Target, shikimate kinase from Nitrospirota: MKNIVLLGFMGTGKSAVGRRLATAFHYQFIDTDQVIEEKTHKRVAEIFSEQGEETFRRLESEAVFDLAERTGCVISTGGGIVLDSKNLDLLQKNGILVLLRCRPEVIFKRVQKRAGQRPLLQKADPLAEIKRLLAEREPFYRRADITLDTSDMNLDDVVQQIKRKVLEIEGRESTA

Starting design, a 67-residue minibinder: SFLEELKKELEELSKILNEEDLEFLFFLSYYSFKRKFGDTEIIKEILKIFADILREYYKKEGYEFSR

The site combines nonpolar target residues, including Met10, Phe48, Val111 and Leu121, with charged ones such as Arg43, Glu46, Glu53 and Arg114. The binder meets it with three helices and a tail. All structures and outcomes here come from computational prediction, and none has been measured.

Each variant is compared with the parent, the best design so far. Edited residues belong to the binder, and the partners they touch belong to the target. Edits come in pairs, so explanations are inferences.

## Variant 1

On helix 2, binder Tyr30 touches Phe48 and hydrogen-bonds to Glu53, while Phe33 meets Ala124. What does p.Tyr30Leu/p.Phe33Leu do?

It is predicted to impair binding greatly and is dropped. Neither leucine holds a steady contact, probably for lack of the rings' reach and the tyrosine hydroxyl.

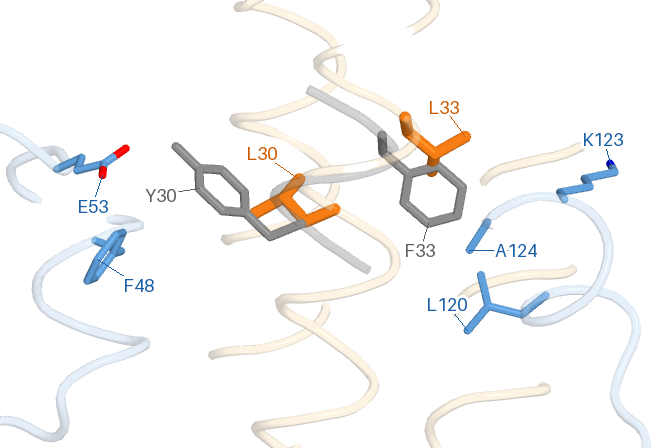
Edits p.Tyr30Leu/p.Phe33Leu, with old side chains gray, new ones orange, and target residues including Phe48, Glu53 and Ala124 blue. Dashes in these pictures mark polar contacts in a single prediction; the text counts only contacts that most of the models share.

## Variant 2

Binder Leu25, on helix 2, touches Val111 and Leu121; Phe50, on helix 3, has no steady partner. How does p.Leu25Ile/p.Phe50Met fare?

The pair is predicted to improve binding and becomes the parent. Ile25 keeps only Val111, and Met50 grazes Ser49. Subtle repacking may help, since binder Tyr31 now reaches target Phe48.

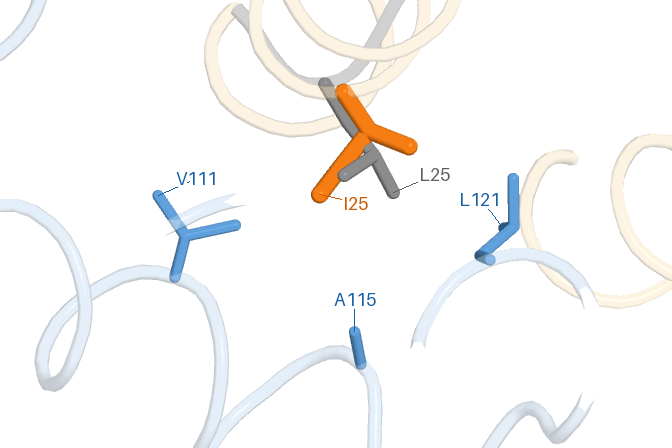
Edit p.Leu25Ile beside target Val111, Ala115 and Leu121.

## Variant 3

Binder Met50 grazes Ser49, and Phe65 in the tail rests against His41. What follows from p.Met50Lys/p.Phe65Arg?

The parent stays, as these edits are predicted to impair binding. Lys50 still grazes Ser49, but Arg65 lies near target Arg43, where like charges may repel.

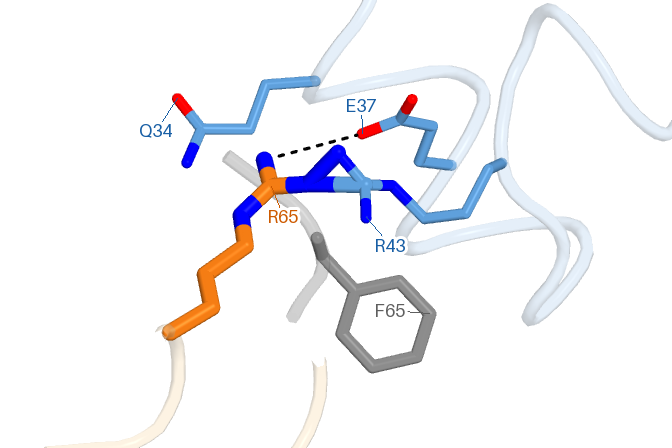
Edit p.Phe65Arg near target Gln34, Glu37 and Arg43, with the parent overlaid on the new pose.

## Variant 4

Binder Phe33 touches Leu121 and Ala124, and Tyr58 on helix 3 touches Arg43 and Glu46. What is the effect of p.Phe33Met/p.Tyr58Phe?

Predicted to impair binding, it is set aside. Met33 has no lasting contact and Phe58 retains only Arg43, so lost packing at either position could be responsible.

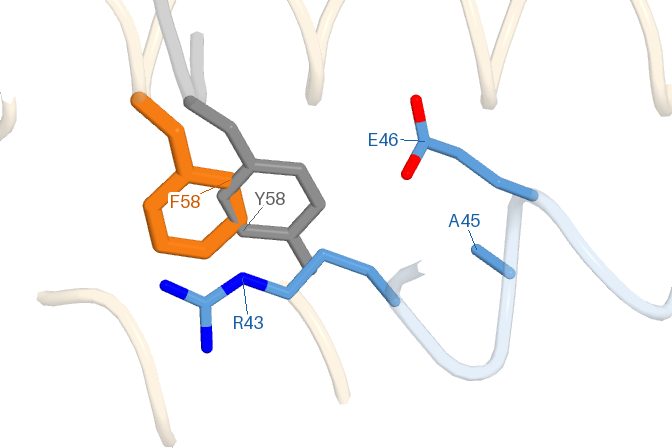
Edit p.Tyr58Phe with target Arg43, Ala45 and Glu46.

## Variant 5

Binder Leu17, in a loop, lies against Arg114, while Lys34 on helix 2 forms a salt bridge with Glu53. What about p.Leu17Ile/p.Lys34Ala?

This variant is predicted to impair binding and is discarded. Ile17 keeps Arg114, but Ala34 cannot pair with Glu53. That loss, or reduced packing elsewhere, may explain the result.

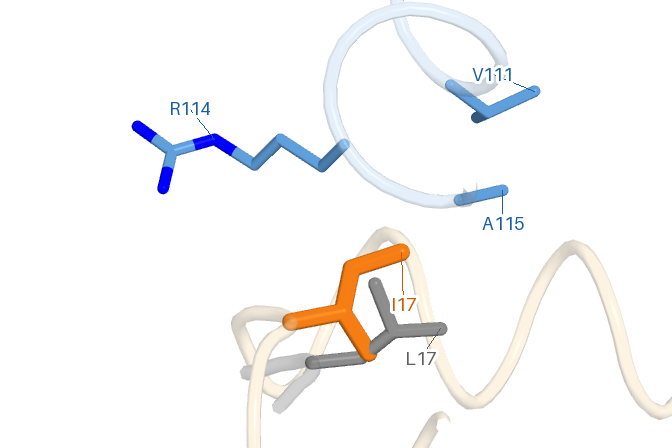
Edit p.Leu17Ile beside target Val111, Arg114 and Ala115.

## Variant 6

On helix 2, binder Glu19 pairs with Arg43, and Arg35 pairs with Glu129 while touching Arg132. How does p.Glu19Asp/p.Arg35Lys compare?

It is predicted to leave binding essentially unchanged, and the parent stays. The shorter side chains lose both salt bridges, suggesting that these add little or that new helix 3 packing compensates.

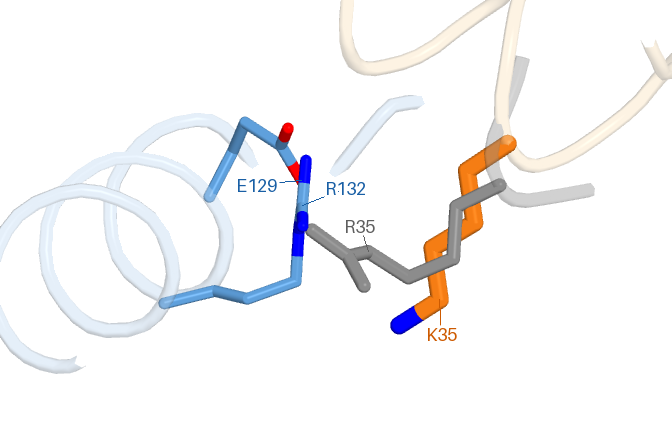
Edit p.Arg35Lys with target Glu129 and Arg132.

## Variant 7

On helix 2, binder Phe27 touches Phe9, Met10 and Leu133; Ser32 touches Glu129 and hydrogen-bonds to the Ala124 backbone. What does p.Phe27Ile/p.Ser32Ile do?

Together the edits are predicted to improve binding, and both carry forward. Ile27 sits against Met10, Ala45 and Phe48. Ile32 gives up the hydrogen bond but adds Pro126 to its contacts. Branched nonpolar side chains seem to fit these surfaces.

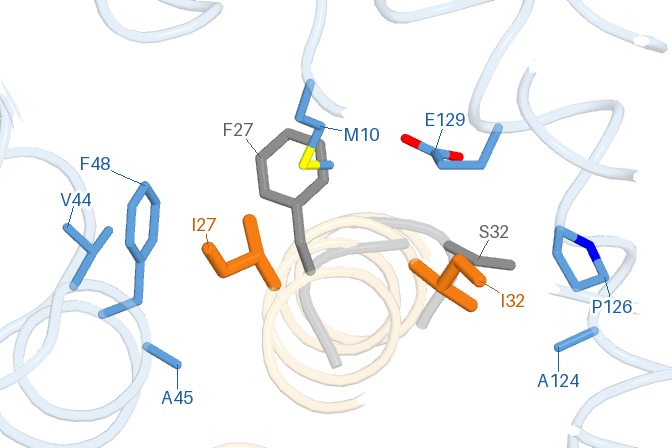
Edits p.Phe27Ile/p.Ser32Ile among target Met10, Ala45, Phe48, Ala124, Pro126 and Glu129.

## Variant 8

Binder Leu54 on helix 3 meets Ala45 and Glu46, and the terminal Arg67 brushes His41. What comes of p.Leu54His/p.Arg67Leu?

The combination is predicted to impair binding and is not kept. His54 holds only Ala45, and Leu67 has no steady partner. Polar histidine may cover this patch less well than leucine.

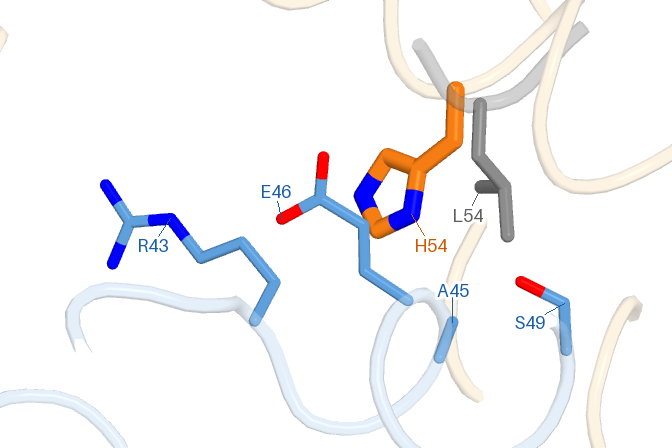
Edit p.Leu54His near target Arg43, Ala45, Glu46 and Ser49.

## Variant 9

Binder Ile16 on helix 1 touches Ala115, while Tyr58 lies against Arg43 and Glu46. How does p.Ile16Asp/p.Tyr58Gln fare?

It is predicted to impair binding severely, so the parent remains. Asp16 gains a salt bridge to Arg118, but Gln58 only skims its partners. The new charge pair apparently cannot replace the lost packing.

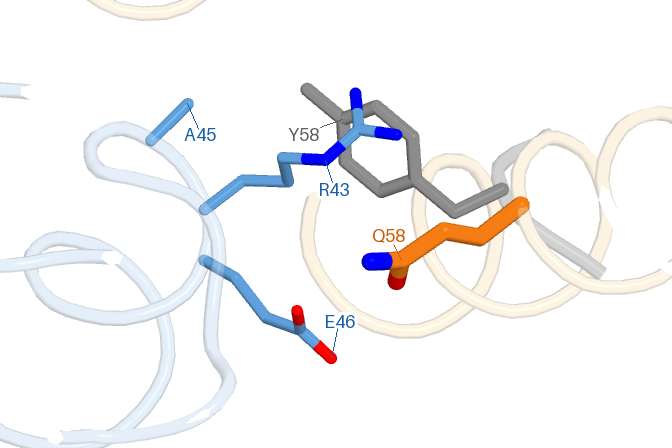
Edit p.Tyr58Gln with target Arg43, Ala45 and Glu46.

## Variant 10

Binder Glu9 on helix 1 touches Arg118 and hydrogen-bonds to the backbone of Leu120 and Leu121; Leu17 meets Arg114. What follows from p.Glu9Arg/p.Leu17Val?

These edits are predicted to impair binding and are dropped. Arg9 touches only Pro119, likely because its side chain cannot accept hydrogen bonds from backbone amides. The shorter Val17 scarcely reaches Arg114.

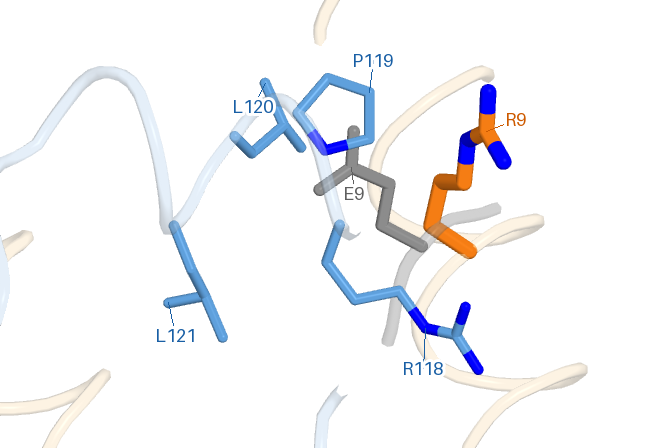
Edit p.Glu9Arg beside target Arg118, Pro119, Leu120 and Leu121.

## Variant 11

In the current parent, tail residues Phe65 and Ser66 make no steady target contact. What is the effect of p.Phe65Trp/p.Ser66Tyr?

Predicted to improve binding, this variant becomes the parent. Trp65 spreads over Glu37, Glu38, His41 and Lys42, while Tyr66 hydrogen-bonds to Glu46 and the Arg43 backbone. The large rings probably anchor a loose tail.

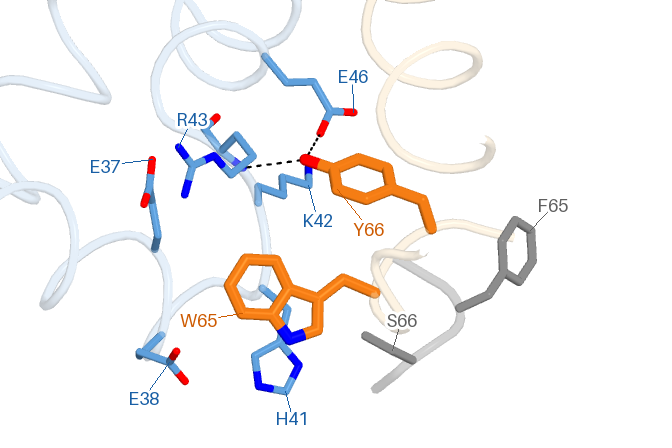
Edits p.Phe65Trp/p.Ser66Tyr with target Glu37, Glu38, His41, Lys42, Arg43 and Glu46, the parent overlaid on the new pose.

## Variant 12

On helix 2, binder Glu23 pairs with Arg43 and touches Ala45. Tyr30 meets Phe48, Gly52 and Glu53, hydrogen-bonding to the Glu53 backbone. What does p.Glu23Asp/p.Tyr30Arg do?

It is predicted to impair binding greatly and is discarded. The variant cannot be placed reliably on the target, so no contacts are available to explain why.

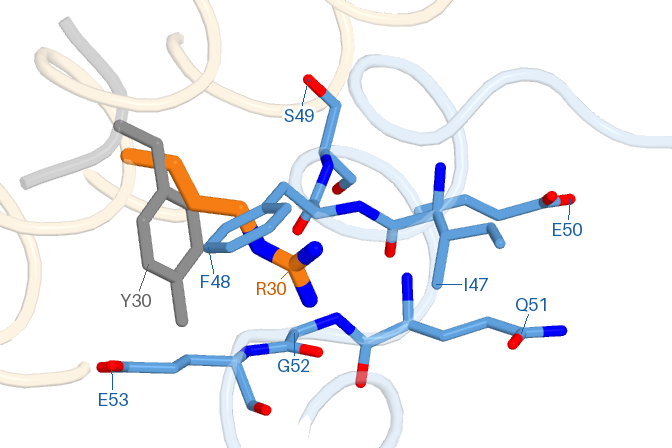
Edit p.Tyr30Arg laid onto the parent's pose, near target Phe48, Gly52 and Glu53.

## Variant 13

On helix 2, binder Asp21 touches Val111 and pairs with Arg114, while Arg35 pairs with Glu129 beside Arg132. What about p.Asp21Tyr/p.Arg35Pro?

The parent stays, because the pair is predicted to impair binding sharply. Tyr21 touches Arg110, Val111 and Arg114, but both salt bridges vanish. Pro35 has no steady partner and may distort the helix.

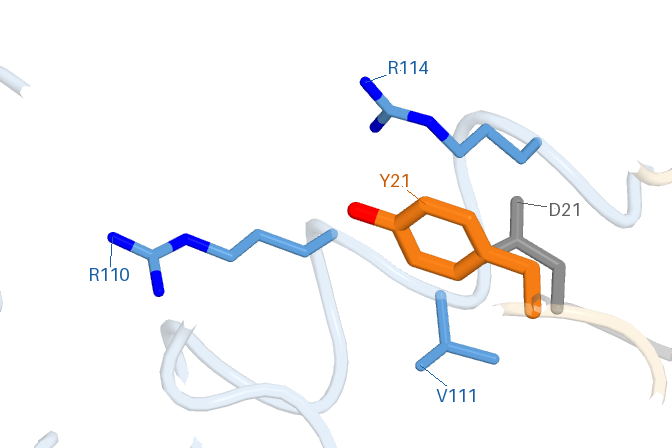
Edit p.Asp21Tyr with target Arg110, Val111 and Arg114.

## Variant 14

In the tail, binder Tyr63 rests on Arg43, and Trp65 covers Glu37, Glu38, His41 and Lys42. How does p.Tyr63Asp/p.Trp65Tyr compare?

It is predicted to impair binding and is set aside. Asp63 forms a salt bridge with Arg43; Tyr65 trades Lys42 for Arg43 and hydrogen-bonds to the Glu38 backbone. Aromatic surface may matter more here than added polar bonds.

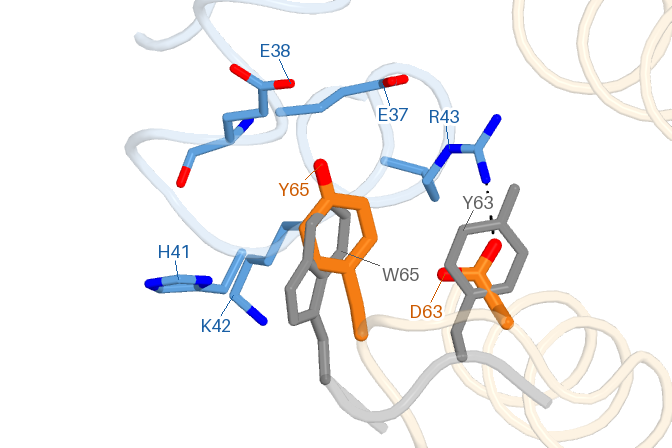
Edits p.Tyr63Asp/p.Trp65Tyr among target Glu37, Glu38, His41, Lys42 and Arg43.

## Variant 15

Binder Ile16 touches Ala115, and Tyr66 hydrogen-bonds to Glu46 and the Arg43 backbone. What comes of p.Ile16Leu/p.Tyr66Leu?

The edits are predicted to impair binding, and neither is kept. Leu16 only brushes Arg118, and Leu66 has no lasting contact. Binder Tyr63 and Trp65 also lose packing, suggesting a looser tail.

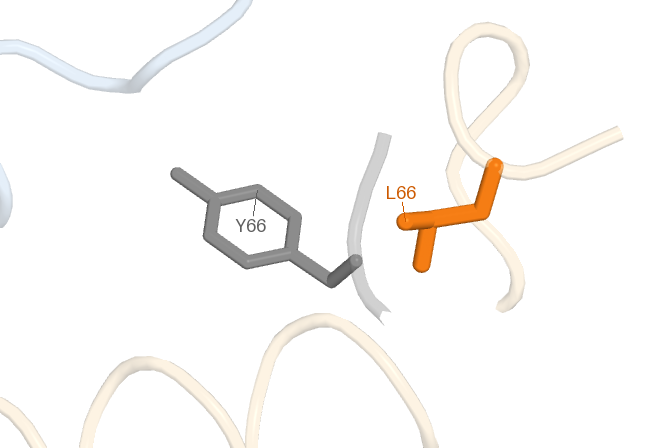
Edit p.Tyr66Leu, with the parent overlaid on the new pose and no target residue close enough to draw.

## Variant 16

Binder Ile32 meets Ala124, Pro126 and Glu129, while Tyr58 now touches only Arg43. What follows from p.Ile32Val/p.Tyr58Phe?

This pair is predicted to impair binding and is dropped. Val32 keeps the same partners and Phe58 adds Glu46, so their contacts do not explain the result. Losses elsewhere, including binder Arg55's salt bridge to Glu46, may contribute.

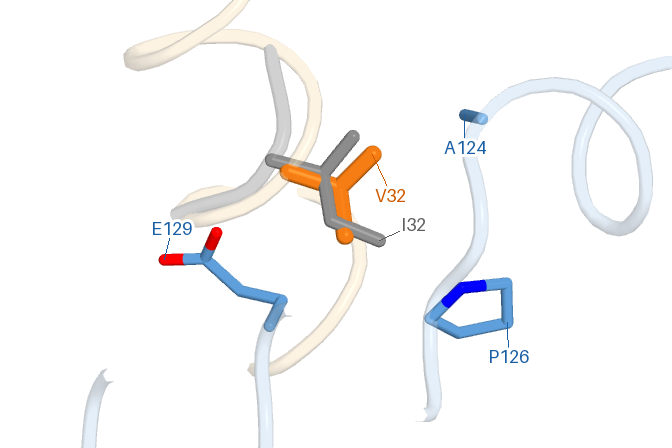
Edit p.Ile32Val beside target Ala124, Pro126 and Glu129.

## Variant 17

Binder Ile25 touches Val111, and Trp65 covers the patch around His41. How does p.Ile25Leu/p.Trp65Phe fare?

Restoring these starting residues is predicted to impair binding, so the parent stands. Leu25 keeps Val111, whereas Phe65 has no steady partner, making the tail the likelier cause.

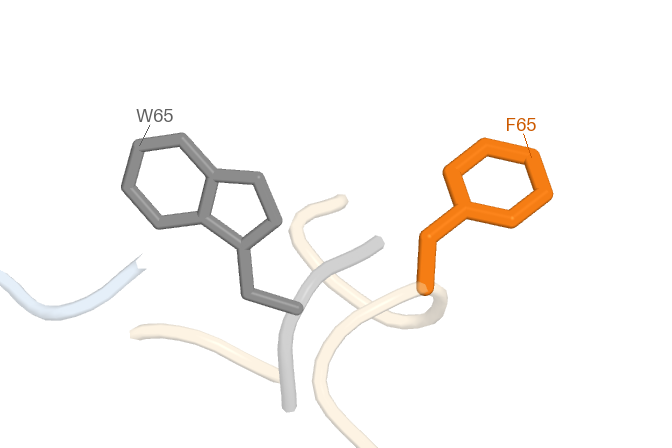
Edit p.Trp65Phe, with the parent overlaid on the new pose and no target residue near enough to show.

## What the predictions favor

The best design overall is variant 11: SFLEELKKELEELSKILNEEDLEFIFILSYYIFKRKFGDTEIIKEILKIMADILREYYKKEGYEWYR

It carries p.Leu25Ile/p.Phe27Ile/p.Ser32Ile/p.Phe50Met/p.Phe65Trp/p.Ser66Tyr, which together are predicted to improve binding greatly over the start, with a confidently modelled interface.

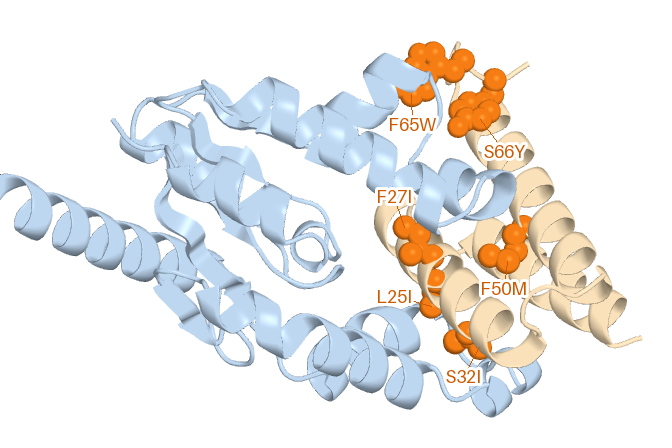
The final complex, with the target pale blue, the binder pale orange and side chains that differ from the start as orange spheres.

The predictions favor a largely nonpolar face on binder helix 2: isoleucines at 25, 27 and 32, with aromatic rings at 30 and 33. Binder Phe24, Leu28 and Tyr31 also carry this interface but are untested.

On one flank, they favor binder Glu9 accepting backbone hydrogen bonds, Ile16 and Leu17 providing packing, and Asp21 facing target Arg114. On the other, they favor binder Leu54 and the rings of Tyr58, Tyr63, Trp65 and Tyr66 against the target stretch from Glu37 to Glu46.

With the caution that no edit is tested alone, they argue against shrinking those rings, trading packing for salt bridges, placing positive charge beside target Arg43, or putting proline in helix 2.